Target, a DUF4878 domain-containing protein from an unclassified Campylobacter: MKKLLSFATLAIMFVACGSDTPDVVVKKCYNAFFEGDAKQFAKCFYFQSEDERREYTKRLTEDLSYIKTKIVEKGGIKSIETNILDISESKAKVSSVITHNNGRTENHKMNLTKINNTWYMDEKF
Starting binder, a 64-residue minibinder: MTEERRKKLLRIRAKMLVAEELFANSEYQPLENAGEMTEEQRKEYEEFKEYFKKEFEEVEKELQ

This is the structural model for those sequences.
Amino acid sequence: MKKLLSFATLAIMFVACGSDTPDVVVKKCYNAFFEGDAKQFAKCFYFQSEDERREYTKRLTEDLSYIKTKIVEKGGIKSIETNILDISESKAKVSSVITHNNGRTENHKMNLTKINNTWYMDEKF
Amino acid sequence: MTEERRKKLLRIRAKMLVAEELFANSEYQPLENAGEMTEEQRKEYEEFKEYFKKEFEEVEKELQ
Repeated sequence: MKKLLSFATLAIMFVACGSDTPDVVVKKCYNAFFEGDAKQFAKCFYFQSEDERREYTKRLTEDLSYIKTKIVEKGGIKSIETNILDISESKAKVSSVITHNNGRTENHKMNLTKINNTWYMDEKF
Repeated sequence: MTEERRKKLLRIRAKMLVAEELFANSEYQPLENAGEMTEEQRKEYEEFKEYFKKEFEEVEKELQ
């Protein structure tokens, strides 16, 4: 028998979390990012294997720790508000307004793709 | 390096760009475009770019 269960187990965990709508996914992902949680942030993307997810997480861990330090120095994040701009069976676009405790706001847009009934953030090029 | 390793590294790089854009490019680039960046903000932006430069250089070296 082929070993099918290790990747299926990881996918099952994301399917349970991925019942979220695309705007909820983006909010959770941005919260993980600004909290410096590279492991949770990596779960926001589709990976072809657990090994690939682990390598991404490893490379990103120090970067997110550095970013969190800078965010905390500026007072931290007050809120993240998300809205679905467009949604189809397999594609979505979400807008975000990030409010900092120092009063500054940021606006972002994120495209998402649904894979195996779970919404994932698209990558950049 | 194998073609599978190369494809894996390219997918990882594409996701590293999301992280970079979420913080540095979104926060600093609008200030730079408007000519409103303070000297302190300029220093932070240059430090951030240098911090990430090593990560991207390591990926690029493997891709070569």

The binder's first helix supplies most of the starting interface. Its Leu22 and Phe23 sit on a greasy target patch that includes Tyr30, Phe33, Ile67 and Ile71. Nearer the start of the helix, Lys8, Arg11 and Lys15 face target acids: Asp51, Glu52, Glu55 and Glu123. The second helix adds Phe48, Tyr51 and Phe52 around target Asp63 and Ile67. All structures and effects described here come from a structure prediction model, not from measurement, and may not reflect real binding.

Each round tests one or more mutations on the baseline, the best design so far.

## Round 1: M16E

M16E is strongly disfavored by the calculation, and the baseline stays. Met16, on the first helix, packs against target Tyr56. With glutamate there, the model no longer places the binder confidently, so no new contacts can be read. A likely reason is that a charged side chain is a poor partner for an aromatic ring.

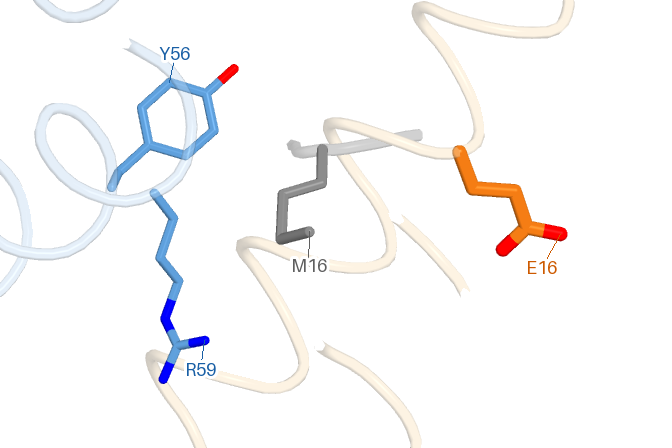
M16E laid onto the earlier pose: old side chain gray, new one orange, target Tyr56 and Arg59 blue. Only one of the repeated predictions is pictured each time, with dashes for its possible hydrogen bonds; the discussion ignores those that don't recur across predictions.

## Round 2: R5I

R5I is predicted to weaken binding severely, so it is dropped. Arg5, near the start of the first helix, forms a salt bridge with target Glu55, though target Arg59 lies close with the same charge. Confidence in the pose is lost with isoleucine. An uncharged side chain cannot replace the salt bridge, which may contribute.

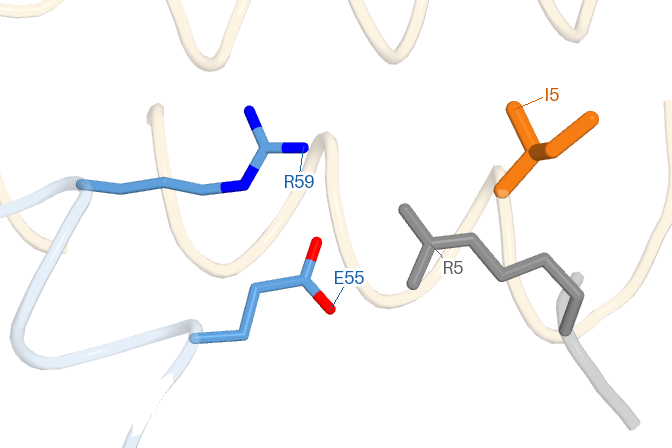
R5I laid onto the earlier pose, with target Glu55 and Arg59.

## Round 3: A19V, E27L

With A19V and E27L together, the modelled interface improves, and both enter the baseline. Residue 19 touches only target Leu60 as alanine; as valine it also reaches Phe33 and Phe41. Residue 27 trades a salt bridge with target Arg104 for packing on Ile71 and Lys74. Added greasy surface plausibly helps, but the two contributions are not separated.

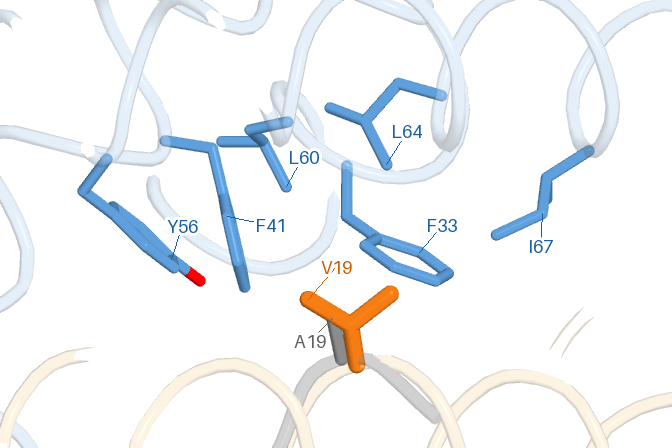
A19V beside target Phe33, Phe41, Tyr56, Leu60, Leu64 and Ile67.

## Round 4: F23N, L31M

The predicted effect of F23N plus L31M is strongly negative, and the baseline stands. Phe23 packs on target Ile67, Lys70 and Ile71, while Leu31 rests on Arg104. Neither replacement can be assigned contacts, because the docking becomes uncertain. Small, polar asparagine suits a greasy patch poorly, which makes F23N a suspect, not a proven cause.

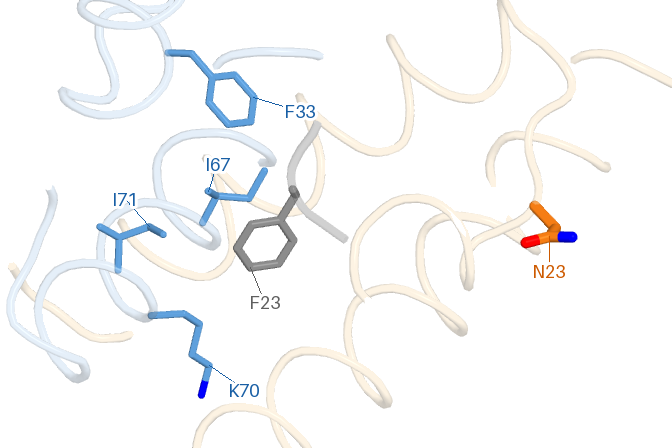
F23N laid onto the earlier pose, with target Phe33, Ile67, Lys70 and Ile71.

## Round 5: R11K, E44D

The modelled interaction gets much weaker with R11K and E44D, and neither is kept. Arg11 packs on target Gln48 and pairs with Glu52; Lys11 makes only fleeting contact with Glu123. On the second helix, Asp44 keeps the salt bridge with target Lys74 and adds one with Lys70. Ile12 also loses its contacts with Glu52 and Tyr56. The pair leaves the blame unassigned.

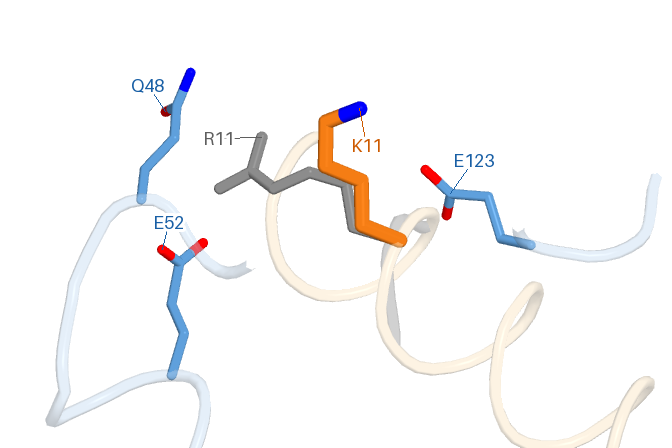
R11K beside target Gln48, Glu52 and Glu123.

## Round 6: L22M, F23M, F56M

L22M, F23M and F56M are favored by the calculation as a set, and all three join the baseline. Met22 keeps target Tyr30 and Phe33 and exchanges His108 for Phe41. Met23 keeps Ile67 and gains Tyr66, but gives up Lys70 and Ile71. Residue 56, on the second helix, has no steady target contact before or after. Flexible methionines may fit this uneven greasy surface well, though no single change can claim the gain.

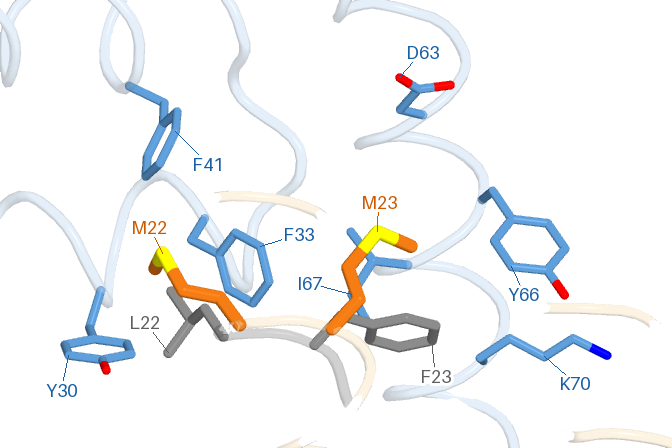
L22M and F23M among target Tyr30, Phe33, Phe41, Asp63, Tyr66, Ile67 and Lys70.

## Round 7: M16L, V18I, E44Q

M16L, V18I and E44Q together are predicted to weaken binding, so the baseline is unchanged. Leu16 still packs on target Tyr56, and Ile18 still covers Phe45 and Glu123. The clearest difference is at residue 44, where salt bridges with target Lys70 and Lys74 give way to one hydrogen bond with Lys74. Losing the negative charge may matter, but the trio hides which mutation costs most.

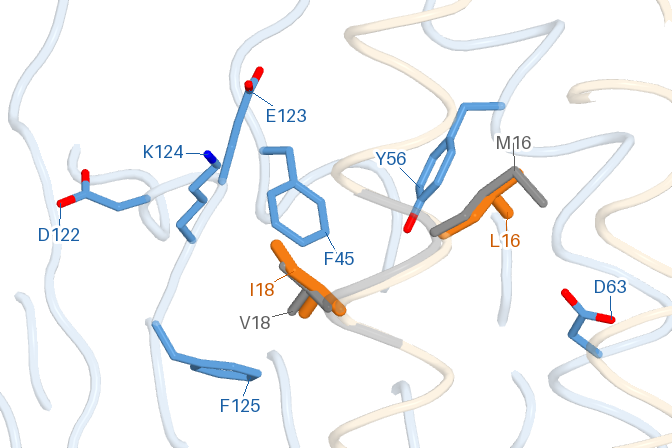
M16L and V18I near target Phe45, Tyr56, Asp63, Asp122, Glu123, Lys124 and Phe125.

## Round 8: E60K

E60K has a positive predicted effect and becomes part of the baseline. Residue 60, late in the second helix, has no steady target contact as either glutamate or lysine. Elsewhere, Ile12 and Met16 now pack on target Arg59, and Val19 regains Phe33. Arg5 loses its salt bridge with Glu55, so that bond is not indispensable in the model. The contacts do not show how a change at residue 60 brings this about.

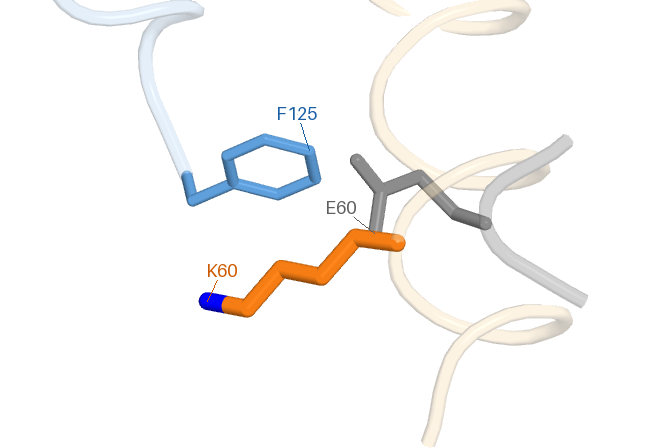
E60K, with the old binder laid onto the new pose, and target Phe125.

## Round 9: L9Y, V18T

L9Y with V18T leaves the modelled interaction about as strong as before, and the baseline is retained. Residue 9 only brushes target Arg59 in both forms. Thr18 keeps Phe45 and Glu123, adds packing on Lys124 and hydrogen-bonds to that residue's backbone. Ile12, however, loses Glu52. Gains and losses may roughly cancel.

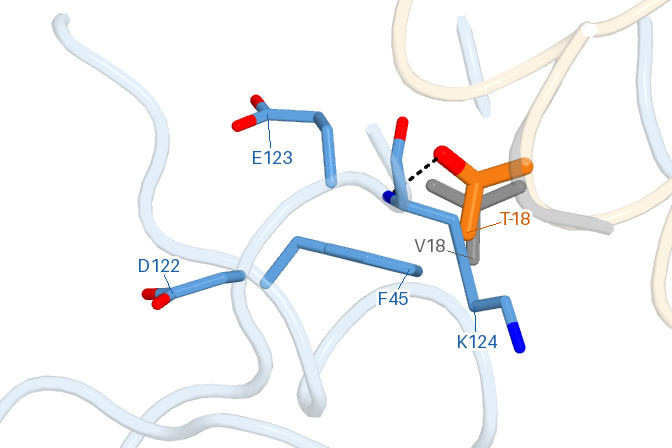
V18T beside target Phe45, Asp122, Glu123 and Lys124.

## Round 10: R11A, K60R

R11A and K60R are jointly neutral in the calculation; neither is carried forward. Arg11 hydrogen-bonds to target Gln48 and pairs with Glu52, and Ala11 loses all of this. Arg60 just grazes target Phe125, while Arg5 recovers its salt bridge with Glu55, perhaps compensating in part. Since Arg11's contacts can vanish here without a net penalty, their loss alone is a weak explanation for round 5.

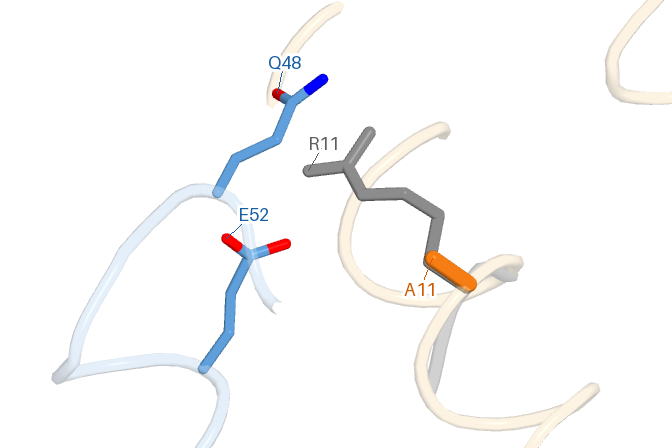
R11A beside target Gln48 and Glu52.

## Round 11: M23K, S26R

M23K plus S26R is heavily disfavored by the calculation, and the baseline stays. Met23 packs on target Phe33, Asp63 and Ile67, while Ser26 hydrogen-bonds to Glu106. The changed binder has no trustworthy pose. A charged lysine is likely to be a poor match for the greasy part of this site, as asparagine may have been in round 4, but S26R could share the blame.

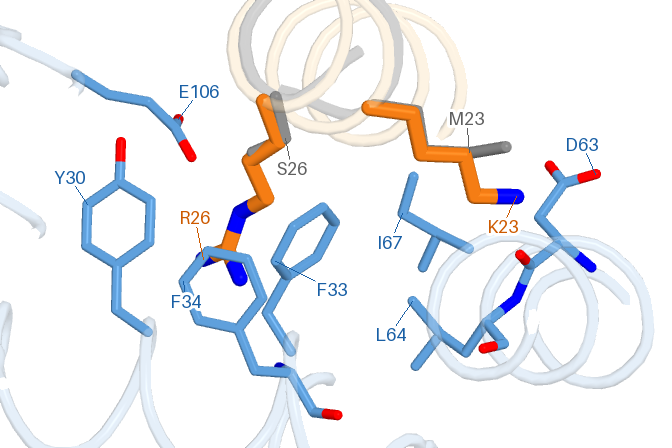
M23K and S26R laid onto the earlier pose, with target Tyr30, Phe33, Phe34, Asp63, Leu64, Ile67 and Glu106.

## Round 12: K8R, I12L, V19I

With K8R, I12L and V19I, the modelled interface deteriorates sharply, and all three are set aside. Arg8 actually gains a salt bridge with target Glu55 and a hydrogen bond to the backbone of Asp51. Leu12 drops Glu52 and Arg59, and Ile19 swaps Leu60 for Leu64. Even greasy-for-greasy changes can alter the fit, though the responsible one is not isolated.

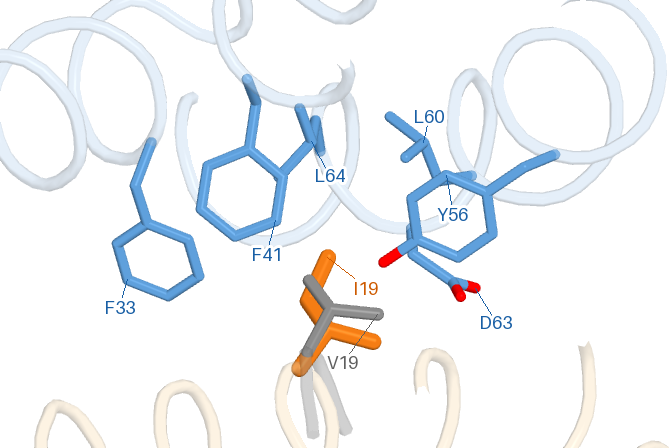
V19I among target Phe33, Phe41, Tyr56, Leu60, Asp63 and Leu64.

## Round 13: K15E, E36R

The combination of K15E and E36R is predicted to weaken binding greatly, so the baseline holds. Lys15 pairs with target Glu123, packs on Phe45, Phe47 and Tyr56, and hydrogen-bonds to the backbone of Tyr46. In the loop between helices, Glu36 pairs with target Arg104. Both mutations put like charges together, a probable reason why the model loses a reliable pose.

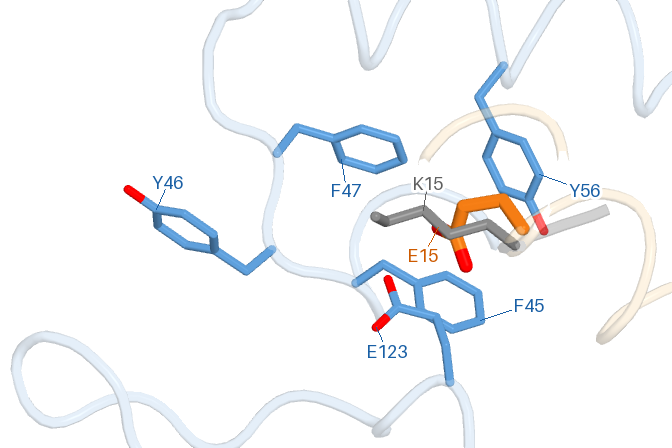
K15E laid onto the earlier pose, with target Phe45, Tyr46, Phe47, Tyr56 and Glu123.

## Round 14: K15R

K15R, tested alone, has a strongly negative predicted effect and is not adopted. Arg15 keeps the positive charge, the salt bridge with target Glu123, both hydrogen bonds, and the packing on Phe45, Phe47 and Tyr56. It loses only its packing on Glu123, while Val19 loses Phe33. These small differences do not explain so large a drop.

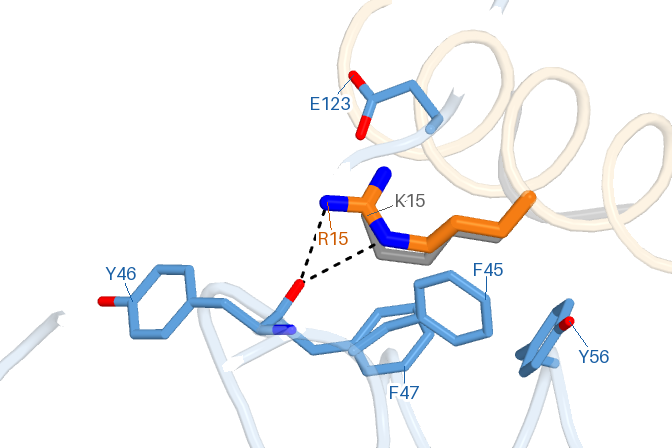
K15R beside target Phe45, Tyr46, Phe47, Tyr56 and Glu123.

## Round 15: L27M, A34Y

L27M and A34Y together make the modelled interaction far weaker, leaving the baseline as it was. Leu27 packs on target Ile67 and Lys70, and Ala34 on Arg104. No dependable pose remains to show where the new side chains go. Tyrosine is much bulkier than alanine and may crowd its surroundings, but L27M is not cleared.

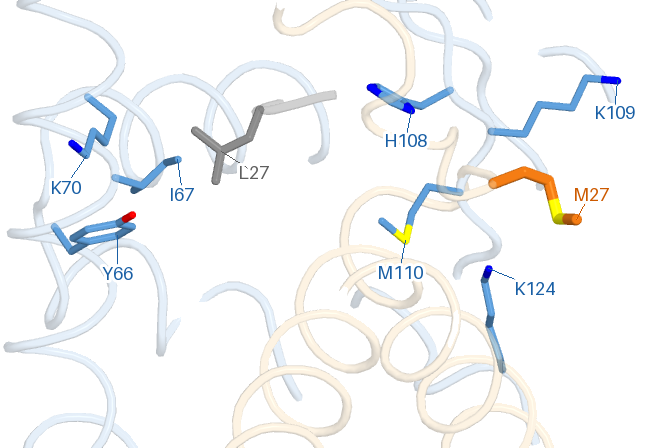
L27M laid onto the earlier pose, with target Tyr66, Ile67, Lys70, His108, Lys109, Met110 and Lys124.

## Round 16: S26A

S26A, on its own, makes almost no difference to the prediction, and Ser26 remains in the baseline. The serine's hydrogen bond to target Glu106 disappears. Alanine makes only light contact with Glu106 and with neighbors such as Phe33, Phe34 and Ile67. The hydrogen bond therefore seems dispensable in the model.

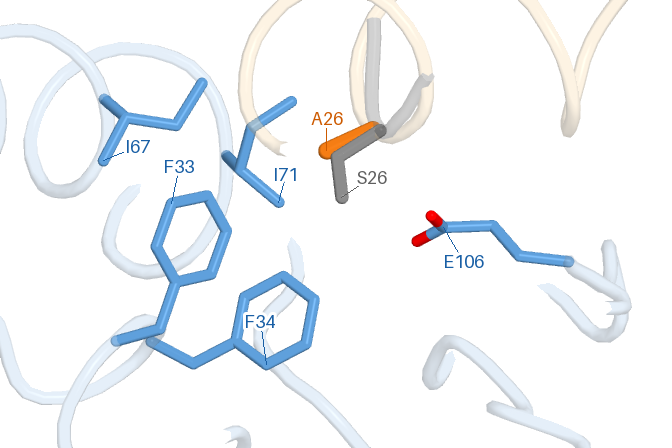
S26A beside target Phe33, Phe34, Ile67, Ile71 and Glu106.

## Round 17: S26R, L31F

S26R with L31F is predicted to weaken binding severely, and the baseline is kept. The binder shifts on the target, and neither Arg26 nor Phe31 finds a steady partner. Ile12 loses Tyr56 and Arg59, and Met16 loses Arg59. Two larger side chains may force the shift, but their effects are not separated.

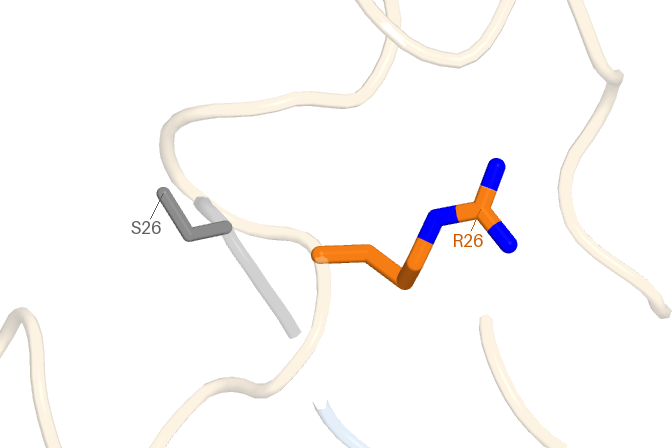
S26R, with the old binder laid onto the new pose and no target residue near enough to draw.

## Round 18: K8R, A14K, S26A

K8R, A14K and S26A combine to give no clear change in the calculation, so the baseline stays. Arg8 again pairs with target Glu55, Lys14 still packs on Glu123, and Ala26 rests on Phe34 instead of bonding to Glu106. Ile12 loses Arg59 and Val19 loses Phe33, which may offset the gains. Because K8R is tolerated here, I12L and V19I look the likelier problems in round 12.

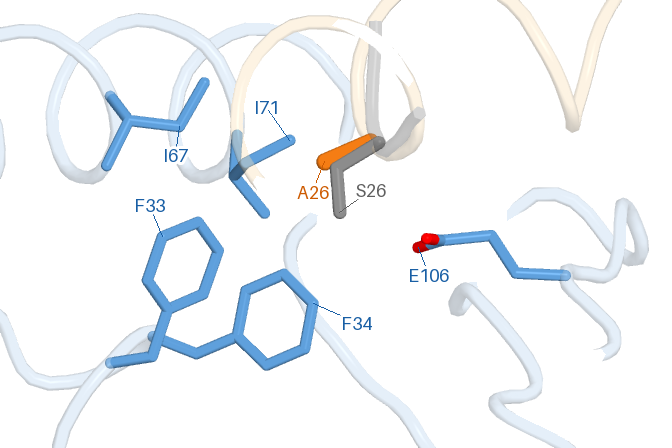
S26A beside target Phe33, Phe34, Ile67, Ile71 and Glu106.

## The design and its lessons

The best design overall is the baseline set in round 8, predicted to be far better than the start. It carries A19V, L22M, F23M, E27L, F56M and E60K.

Final binder: MTEERRKKLLRIRAKMLVVEEMMANSLYQPLENAGEMTEEQRKEYEEFKEYFKKEMEEVKKELQ

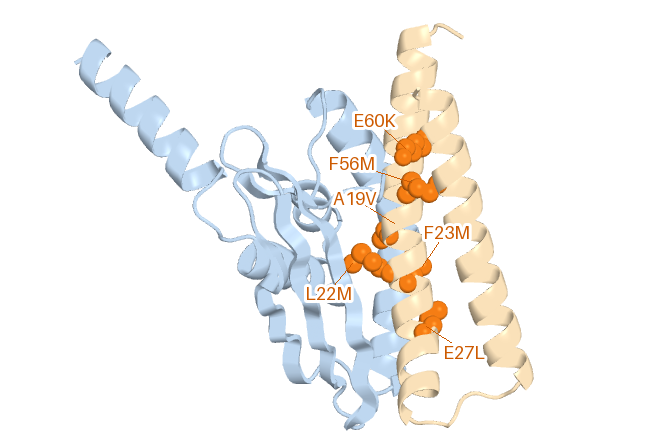
The whole final complex, target pale blue and binder pale orange, with side chains that differ from the start as orange spheres.

The predictions favor a first helix with a greasy face. Residues 19, 22, 23 and 27 carry its center, as valine, methionine, methionine and leucine, against target Phe33, Phe41, Leu60 and Ile67. Polar or charged residues at 23 appear only in failing combinations. Ile12 and Met16 extend this face to target Tyr56 and Arg59; glutamate at 16 fails alone, and even leucine at either position appears only in losing sets.

Charge matters around the rim. Lys15 is the most exacting position: even arginine is strongly disfavored there. Glu36 and Glu44 suit target Arg104 and the Lys70–Lys74 pair, though their mutations were never tested alone. Arg5 is best left in place, though its salt bridge cannot be the whole reason.

Other positions look more forgiving. Residue 26 accepts alanine, but arginine there appears only in failing pairs. Residues 8, 11 and 18 tolerate arginine, alanine and threonine respectively, in neutral combinations. Finally, E60K shows that a residue without steady target contact can still matter to the prediction, so contacts alone are an incomplete guide.